Interviewer: The target is a PepSY domain-containing protein from an unclassified member of the Anaerolineae, and the sequence may be one domain of it: MKREHMLLGLSLFAILASCRPAPEITVQPASSRCWTALEAYEWIKPTMLAWHEDAVAVYVGAPYEELLPWGGCTPGTARWWGFEVSSPGANRTTVISLKGEEIVVGIDGIVGYEITMTPDQGLPLNQMIDSNQAIVIALRSGISAGENLVDIRTERFDSVTNTIISPSWRLTYGHPYDFSQQQVIIIDAVTGEVLRNDFVKQESSTPPFHCPCKD
The binder is a 64-residue minibinder, and this is the starting reference: MREFTELEKKLAEGLREMAKEAYEAGKISEEEYNQLMEVANGDYSDDPQSRFIINRFGERYLKR

Modelled complex:
């Protein structure tokens, strides 16, 4: 049931005073709710458990389009969050996404196929620091508040050392499309330990917070 | 809609290869395979769910 974003194919203009759709990007955060990752999880959790009662979230992320500096969310929050959820008993995996308050169950029926990197366990969400707390740790670790945050996701693999790591937050900063102009900080999601920080290796002349995309 | 970068194209290719491997191993149905291929071959630039899927599963496969 991919492409279920079409569930709302009809314009819902019954809102008083609003005769036209409001662009999400031009209004304050109050017209398009921003969530931390754990707030988003609590919101989608009943839907996840209705899908399968033994379901667990194994991955959570917010892609850069929903984190863009002009999107109006404070760092560590986003209007859209995606969750990979798995049911070990049903041997199935799906994606549940959240946009504003709308929950969409994504590609239903994807079996729990994995390339083995040992992440079939649920995220320890009740023991994890939240995504906005990861931002605080990044600031304390030398990342300027003016850096352009372009991705937040959980991570269980360190691609530099080619090793499996504890569930962590990966925060990506820089250019939203040119990966050669991105820098990453990885923070253990339970302990808050900084496992990787690209910013300590060089001084940056990156422009302040809310820089437009570099084109 | 913008042109996809080379990395974005590689991530979509990673998703296609994952789907092919899973289908050939009998781990997903033909319908599930087709759904993954629709995501990987579509215009995913303006669909956050499709981009999430490509990023999550494509990156995972490429890094094997």
């Amino acid at each position: 049931m991919k492409r279920e974003h079409m569930l709302l194919g009809l314009s819902l203009f019954a809102i008083l005073a609003s005769c036209r759709p409001a662009p999400e990007i031009t209004v304050q955060p109050a017209s398009s709710r921003c969530w931390t990752a754990l707030e988003a999880y609590e919101w989608i959790k009943p839907t996840m458990l209705a899908w399968h009662e033994d379901a667990v979230a194994v991955y959570v992320g917010a892609p850069y389009e929903e984190l863009l500096p002009w999107g109006g969310c404070t760092p560590g929050t986003a209007r859209w969050w995606g969750f990979e959820v798995s049911s070990p008993g049903a041997n199935r995996t799906t994606v549940i996404s959240l946009k504003g308050e709308e929950i969409v169950v994504g590609i239903d029926g994807i079996v729990g196929y994995e390339i083995t990197m040992t992440p079939d366990q649920g995220l320890p969400l009740n023991q994890m620091i939240d995504s906005n707390q990861a931002i605080v740790i990044a600031l304390r670790s030398g990342i300027s508040a003016g850096e352009n945050l372009v991705d937040i996701r959980t991570e269980r693999f360190d691609s530099v050392t080619n090793t499996i790591i504890s569930p962590s937050w990966r925060l990506t900063y820089g250019h939203p499309y040119d990966f050669s102009q991105q820098q990453v900080i990885i923070i253990d999601a339970v302990t808050g330990e900084v496992l990787r920080n690209d910013f300590v290796k060089q001084e940056s002349s990156t422009p302040p917070f809310h820089c437009p995309c570099k084109d | 809609m913008r042109e996809f970068t080379e990395l974005e194209k590689k991530l979509a290719e990673g998703l296609r290869e994952m789907a092919k491997e899973a289908y050939e191993a009998g781990k997903i149905s033909e319908e599930e395979y087709n759904q993954l291929m629709e995501v990987a071959n579509g215009d995913y630039s303006d669909d956050p769910q499709s981009r999430f899927i490509i990023n999550r599963f494509g990156e995972r496969y490429l890094k094997r």
Where on the target does it sit?

Designer: Mostly on a strand surface, reached by the binder's third helix. F52 on the binder lies against target residues Y59, G61, W80, G82, F83 and V95, and binder I53 touches V95 and I107. Around that greasy patch the target carries acids: E65, E66 and E84. The binder's second helix faces the target loop around I107 and I110, and its first helix and N-terminus reach Y177 and F179. All of this, shapes and binding effects alike, comes from computer prediction; nothing here is measured at the bench.

Interviewer: Round one is R56F. What does R56 do, and does an aromatic ring serve instead?

Designer: Predicted affinity falls, so R56 stays. In the reference, this helix 3 arginine rests on the target's Y59 and forms a salt bridge with the target's E84. With F56, the model finds no placement it trusts, so there are no new contacts to read. A likely reason is that phenylalanine has no charge to offer E84.

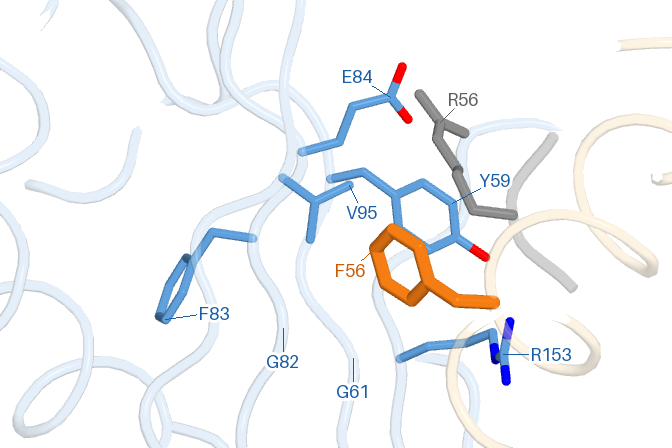
Close-up of R56F, with the old side chain in gray, the new one in orange and target residues including Y59 and E84 in blue. Dashes in these pictures mark polar contacts in a single prediction; some don't hold up in repeat predictions, and the text doesn't count them.

Interviewer: Next is E8N, on the binder's first helix. Does losing that negative charge matter?

Designer: The variant is less likely to bind, by the model, and E8 is kept. E8 only grazes the target's Y64 in the reference, and N8 yields no dependable pose. So slight a contact doesn't explain the drop.

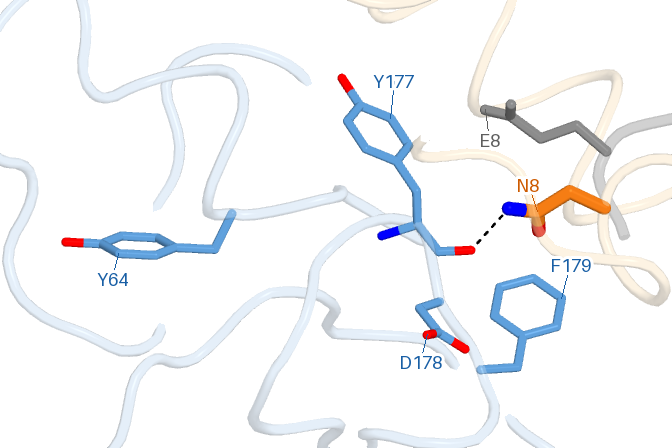
Close-up of E8N, drawn with target residues Y64, Y177, D178 and F179.

Interviewer: I53S puts a small polar side chain on helix 3. How does it fare?

Designer: Predicted affinity falls sharply, and the reference is unchanged. I53 lies against two of the target's aliphatic residues, V95 and I107. Serine is smaller and polar, so it probably gives that greasy surface too little to hold, though the model offers no firm pose to confirm this.

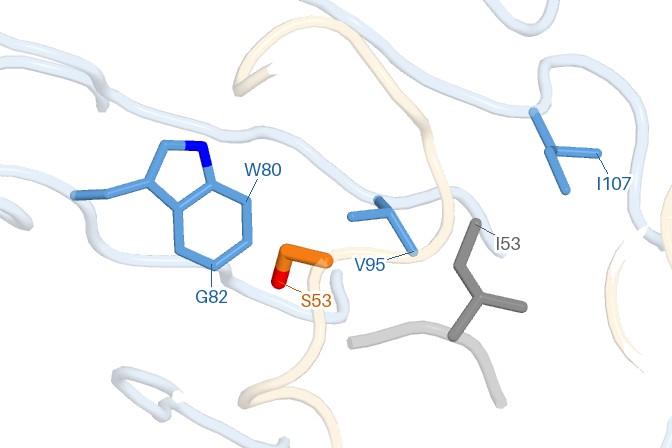
Close-up of I53S, the variant laid onto the earlier design's pose, with target residues W80, G82, V95 and I107.

Interviewer: Then F52T, one position earlier. Can a threonine cover the same patch?

Designer: Not in the predictions: binding becomes far less likely, and F52 remains. The phenylalanine touches six target residues, Y59, G61, W80, G82, F83 and V95. Threonine has no ring and much less bulk, which plausibly leaves that patch poorly covered. The variant's own pose is too uncertain to show what replaces those contacts.

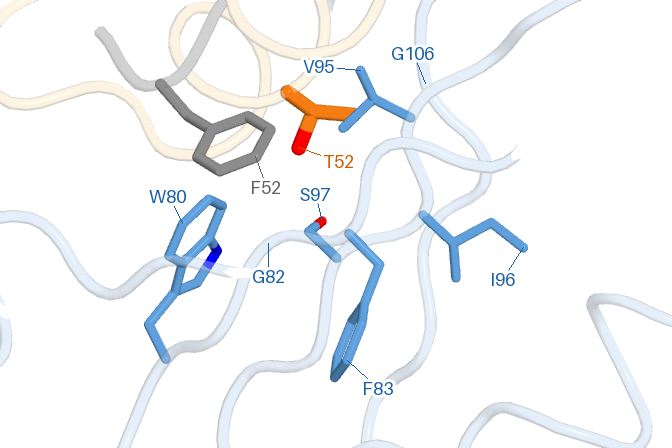
Close-up of F52T, the variant laid onto the earlier design's pose, with target residues including W80, F83 and V95.

Interviewer: Back to position 56 with R56K. This replacement keeps the positive charge. Is that enough?

Designer: By the model, no; predicted affinity drops a long way and the arginine stays. R56 pairs with the target's E84 while also lying on its Y59. Lysine could still answer the acid, yet no reliable pose emerges, so a positive charge alone seems insufficient here. The contacts can't say what exactly is missing.

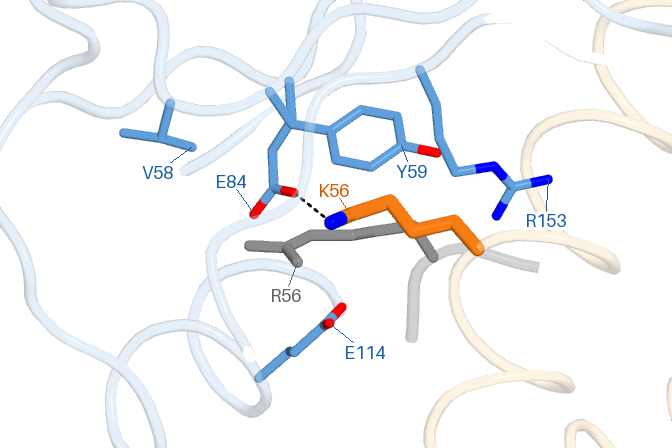
Close-up of R56K, drawn with target residues V58, Y59, E84, E114 and R153.

Interviewer: V39L lengthens a greasy side chain on helix 2. Does the extra carbon help?

Designer: It makes next to no difference to predicted affinity, so V39 is retained. V39 touches the target's I107; L39 has no lasting contact of its own. The binder also shifts, and its R51 no longer lies against the target's E65. Since the prediction hardly moves, the V39 contact probably contributes little.

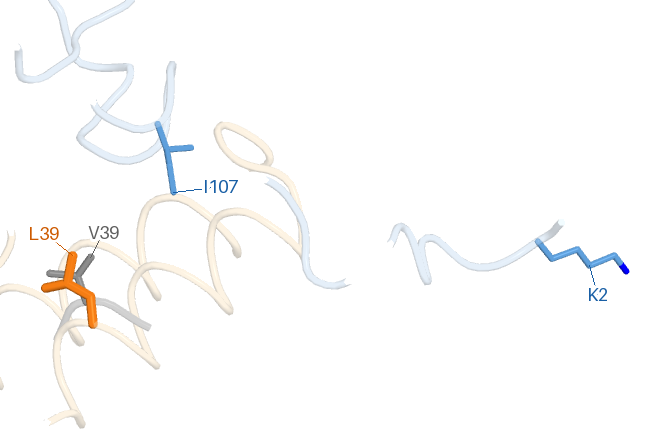
Close-up of V39L, drawn with target residues K2 and I107.

Interviewer: Now P48K, at helix 3. What happens when a proline gives way to a charged side chain?

Designer: Predicted affinity rises, and K48 is carried forward into a new reference. P48 rests on the target's E66 and W80. K48 keeps the contact with W80 and forms a salt bridge with E66, a sensible match of opposite charges. The pose also shifts: binder Q49 now touches V95 and hydrogen-bonds to S97 and to the backbone of V104, while F52 loses G61. The gain may therefore owe something to Q49 as well as to the new charge.

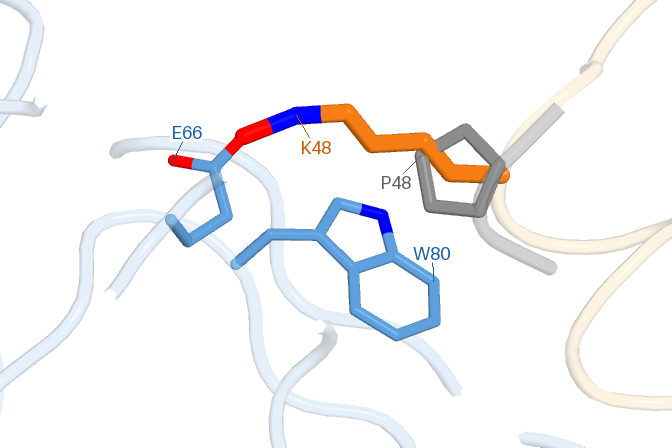
Close-up of P48K, drawn with target residues E66 and W80.

Interviewer: With K48 in place, the next replacement is N55K, also on helix 3. Is there anything for a lysine to meet?

Designer: There is, and the variant is more likely to bind, by the model; K55 joins K48 in the reference. N55 has no steady partner on the target. K55 comes just within reach of the target's D151, whose negative charge suits it. The contact is faint in this pose, so charge attraction is a reasonable inference rather than a full account.

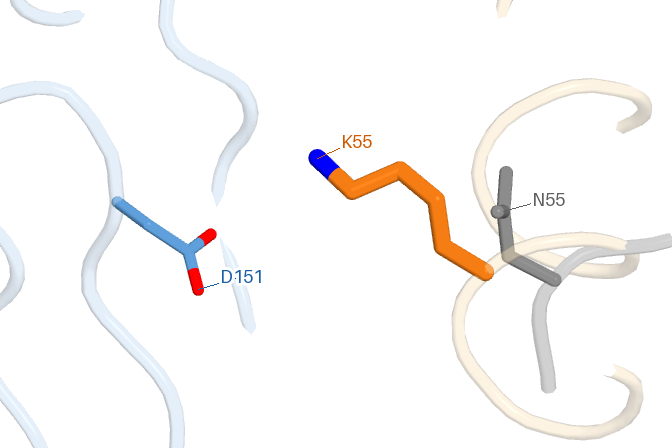
Close-up of N55K, drawn with target residue D151.

Interviewer: R56M tries a long, flexible, uncharged side chain at position 56. Does it hold?

Designer: Predicted affinity falls heavily, so R56 survives again. Its contact with the target's Y59 and its salt bridge with E84 are both at stake, and M56 gives no pose worth trusting. Methionine has length but no charge for E84, a likely weakness.

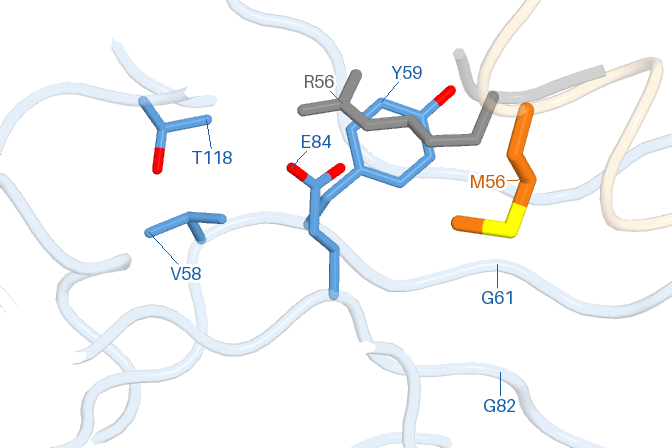
Close-up of R56M, drawn with target residues including Y59, G61 and E84.

Interviewer: F52H swaps one ring for another, more polar one. Is aromaticity what counts?

Designer: Apparently not by itself: the model rates binding as much less likely, and F52 stays. Histidine is smaller and more polar than phenylalanine, which probably suits the patch of W80, F83 and V95 poorly. Again, the new side chain has no confident placement.

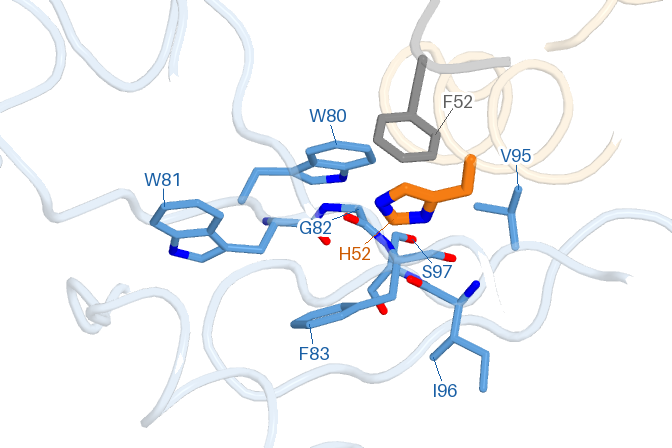
Close-up of F52H, the variant laid onto the earlier design's pose, with target residues including W80, F83 and V95.

Interviewer: E32T, on helix 2, removes a charge that has a partner. What is the cost?

Designer: The prediction shows a large gain instead, and T32 enters the reference beside K48 and K55. E32 forms a salt bridge with the target's R92, and that is lost. T32's side chain hydrogen-bonds to the backbone of the target's D108, while binder F57 gives up a contact with V111. A short polar side chain seems to suit this loop better, though one hydrogen bond hardly accounts for so large a rise.

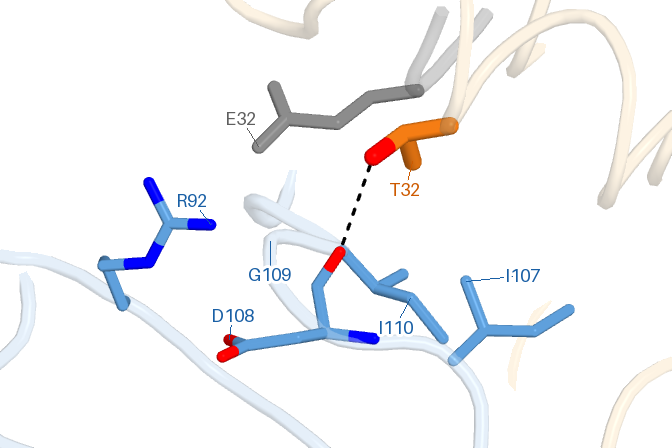
Close-up of E32T, drawn with target residues R92, I107, D108, G109 and I110.

Interviewer: E8V returns to the first helix. E8 now sits near the target's E65, so does removing the like charge bring relief?

Designer: No, predicted affinity falls steeply and E8 is kept. V8 finds no stable contact, and the pose moves. Binder residues E3 and F4 reach Y177 and M18 reaches I115, but T5 leaves Y177, Y44 leaves I107 and T32 loses its hydrogen bond to D108. Those losses may contribute, but the contacts don't settle why E8 matters.

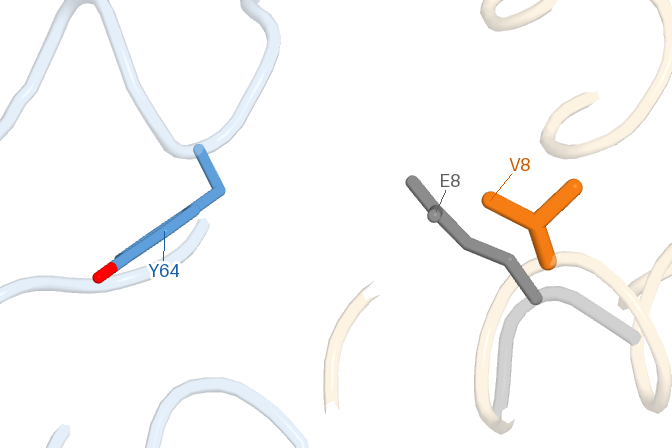
Close-up of E8V, drawn with target residue Y64.

Interviewer: T5I places a greasier side chain near the target's Y177. Does it grip better?

Designer: It doesn't: binding is far less likely in the prediction, and T5 stays. T5 touches Y177, whereas I5 has no steady contact. As the pose shifts, binder F4 takes up Y177 and R51 gains a salt bridge with E65, but Y44 loses I107 and Q49 no longer lies against S97. With gains and losses mixed, the size of the fall is not explained.

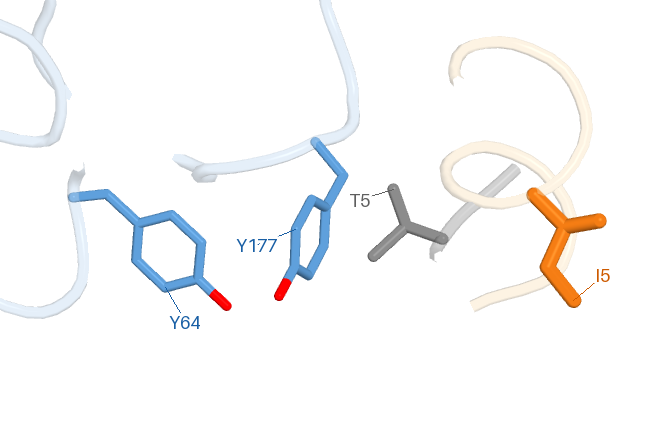
Close-up of T5I, drawn with target residues Y64 and Y177.

Interviewer: R51A trims an arginine on helix 3 down to a stub. Is that side chain needed?

Designer: The model suggests so, with a large drop in predicted affinity; R51 remains. In the reference it only skims the target's E65, and A51 touches nothing steadily. Binder I53 gains I107, while K55 ends up near R153, a like charge. Losing a positive charge beside an acid is a plausible part of the cost, but so light a contact doesn't explain all of it.

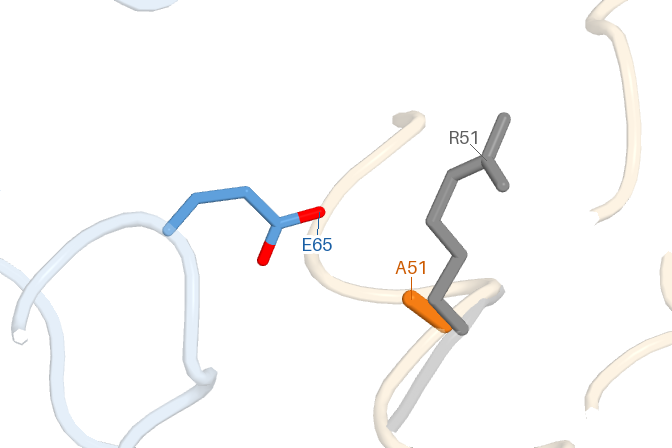
Close-up of R51A, drawn with target residue E65.

Interviewer: F57S, at helix 3, replaces a ring with a small hydroxyl. What goes with the ring?

Designer: Much of the predicted affinity goes, and F57 is retained. The phenylalanine spans target residues E84, T93, V95 and I110. Serine is too small to cover that much surface, which is the likely problem, although its pose can't be relied on.

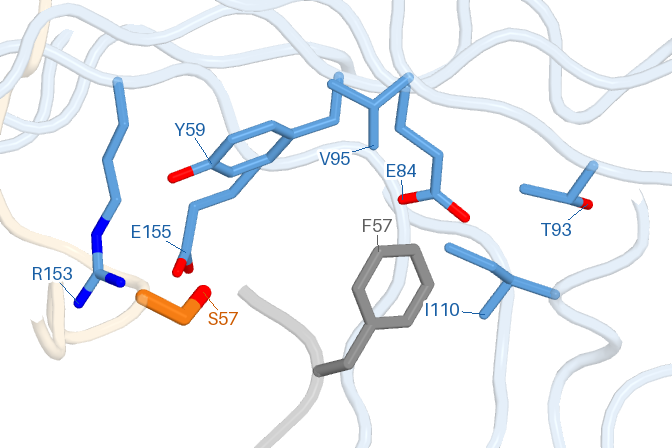
Close-up of F57S, the variant laid onto the earlier design's pose, with target residues including E84, T93, V95 and I110.

Interviewer: F52Y keeps the ring and adds only a hydroxyl. Is that gentle enough?

Designer: Even this makes binding far less likely, by the model, so F52 holds its place. Y52 still touches Y59, W80, G82 and V95 but loses F83. The pose shifts too: Q49 drops its contact with S97 and its hydrogen bond to the backbone of V104, and F57 drops T93. The added polar group probably sits badly in such a greasy setting.

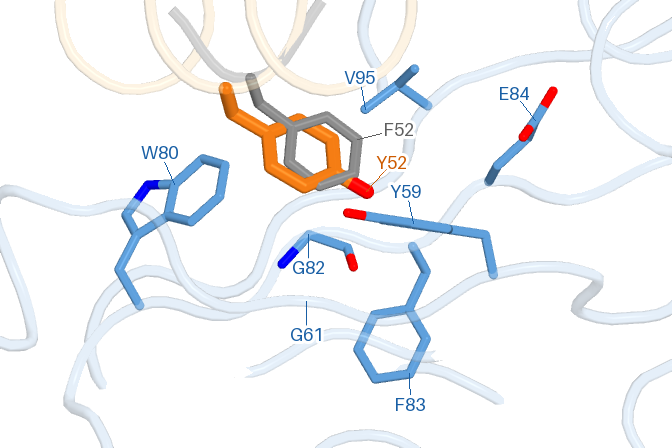
Close-up of F52Y, drawn with target residues including Y59, W80, F83 and V95.

Interviewer: Which design stands as the best, and how does it compare with the start?

Designer: The reference carrying P48K+N55K+E32T, which is predicted to be far more likely to bind than the starting design: MREFTELEKKLAEGLREMAKEAYEAGKISEETYNQLMEVANGDYSDDKQSRFIIKRFGERYLKR

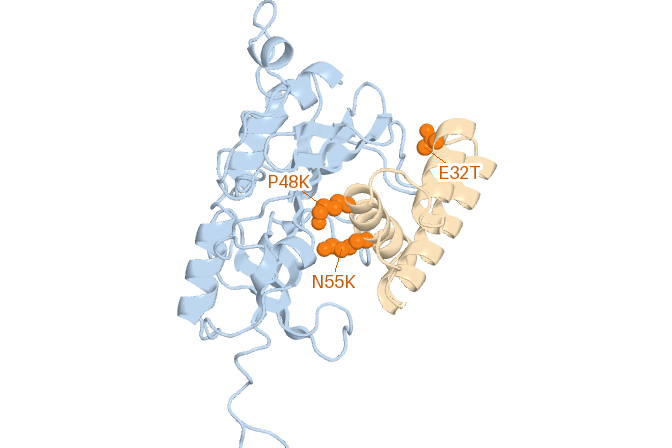
The whole final complex, with the target in pale blue, the binder in pale orange and the side chains that differ from the start as orange spheres.

Interviewer: So what does this target want from a binder?

Designer: The predictions favor a greasy core on helix 3. Position 52 wants phenylalanine against W80, F83 and V95; threonine, histidine and even tyrosine all fare far worse. Positions 53 and 57 also favor their large nonpolar side chains over serine.

Around that core, the predictions favor positive charge facing the target's acids. K48 pairs with E66, and K55 forms a salt bridge with D151 in the final model. At 56, arginine meets both Y59 and E84, and neither lysine, methionine nor phenylalanine replaces it. R51 is best left alone too, though its contacts only partly say why.

On helix 2, a short polar threonine at 32 beats glutamate beside the D108 loop, while position 39 tolerates leucine as well as valine. At the N-terminal end, keep T5 and E8: the replacements tried there are all predicted to weaken binding, for reasons the contacts leave open. Above all, avoid polar or shrunken side chains in the greasy core, and don't assume that matching charge alone, or a ring alone, will preserve a contact.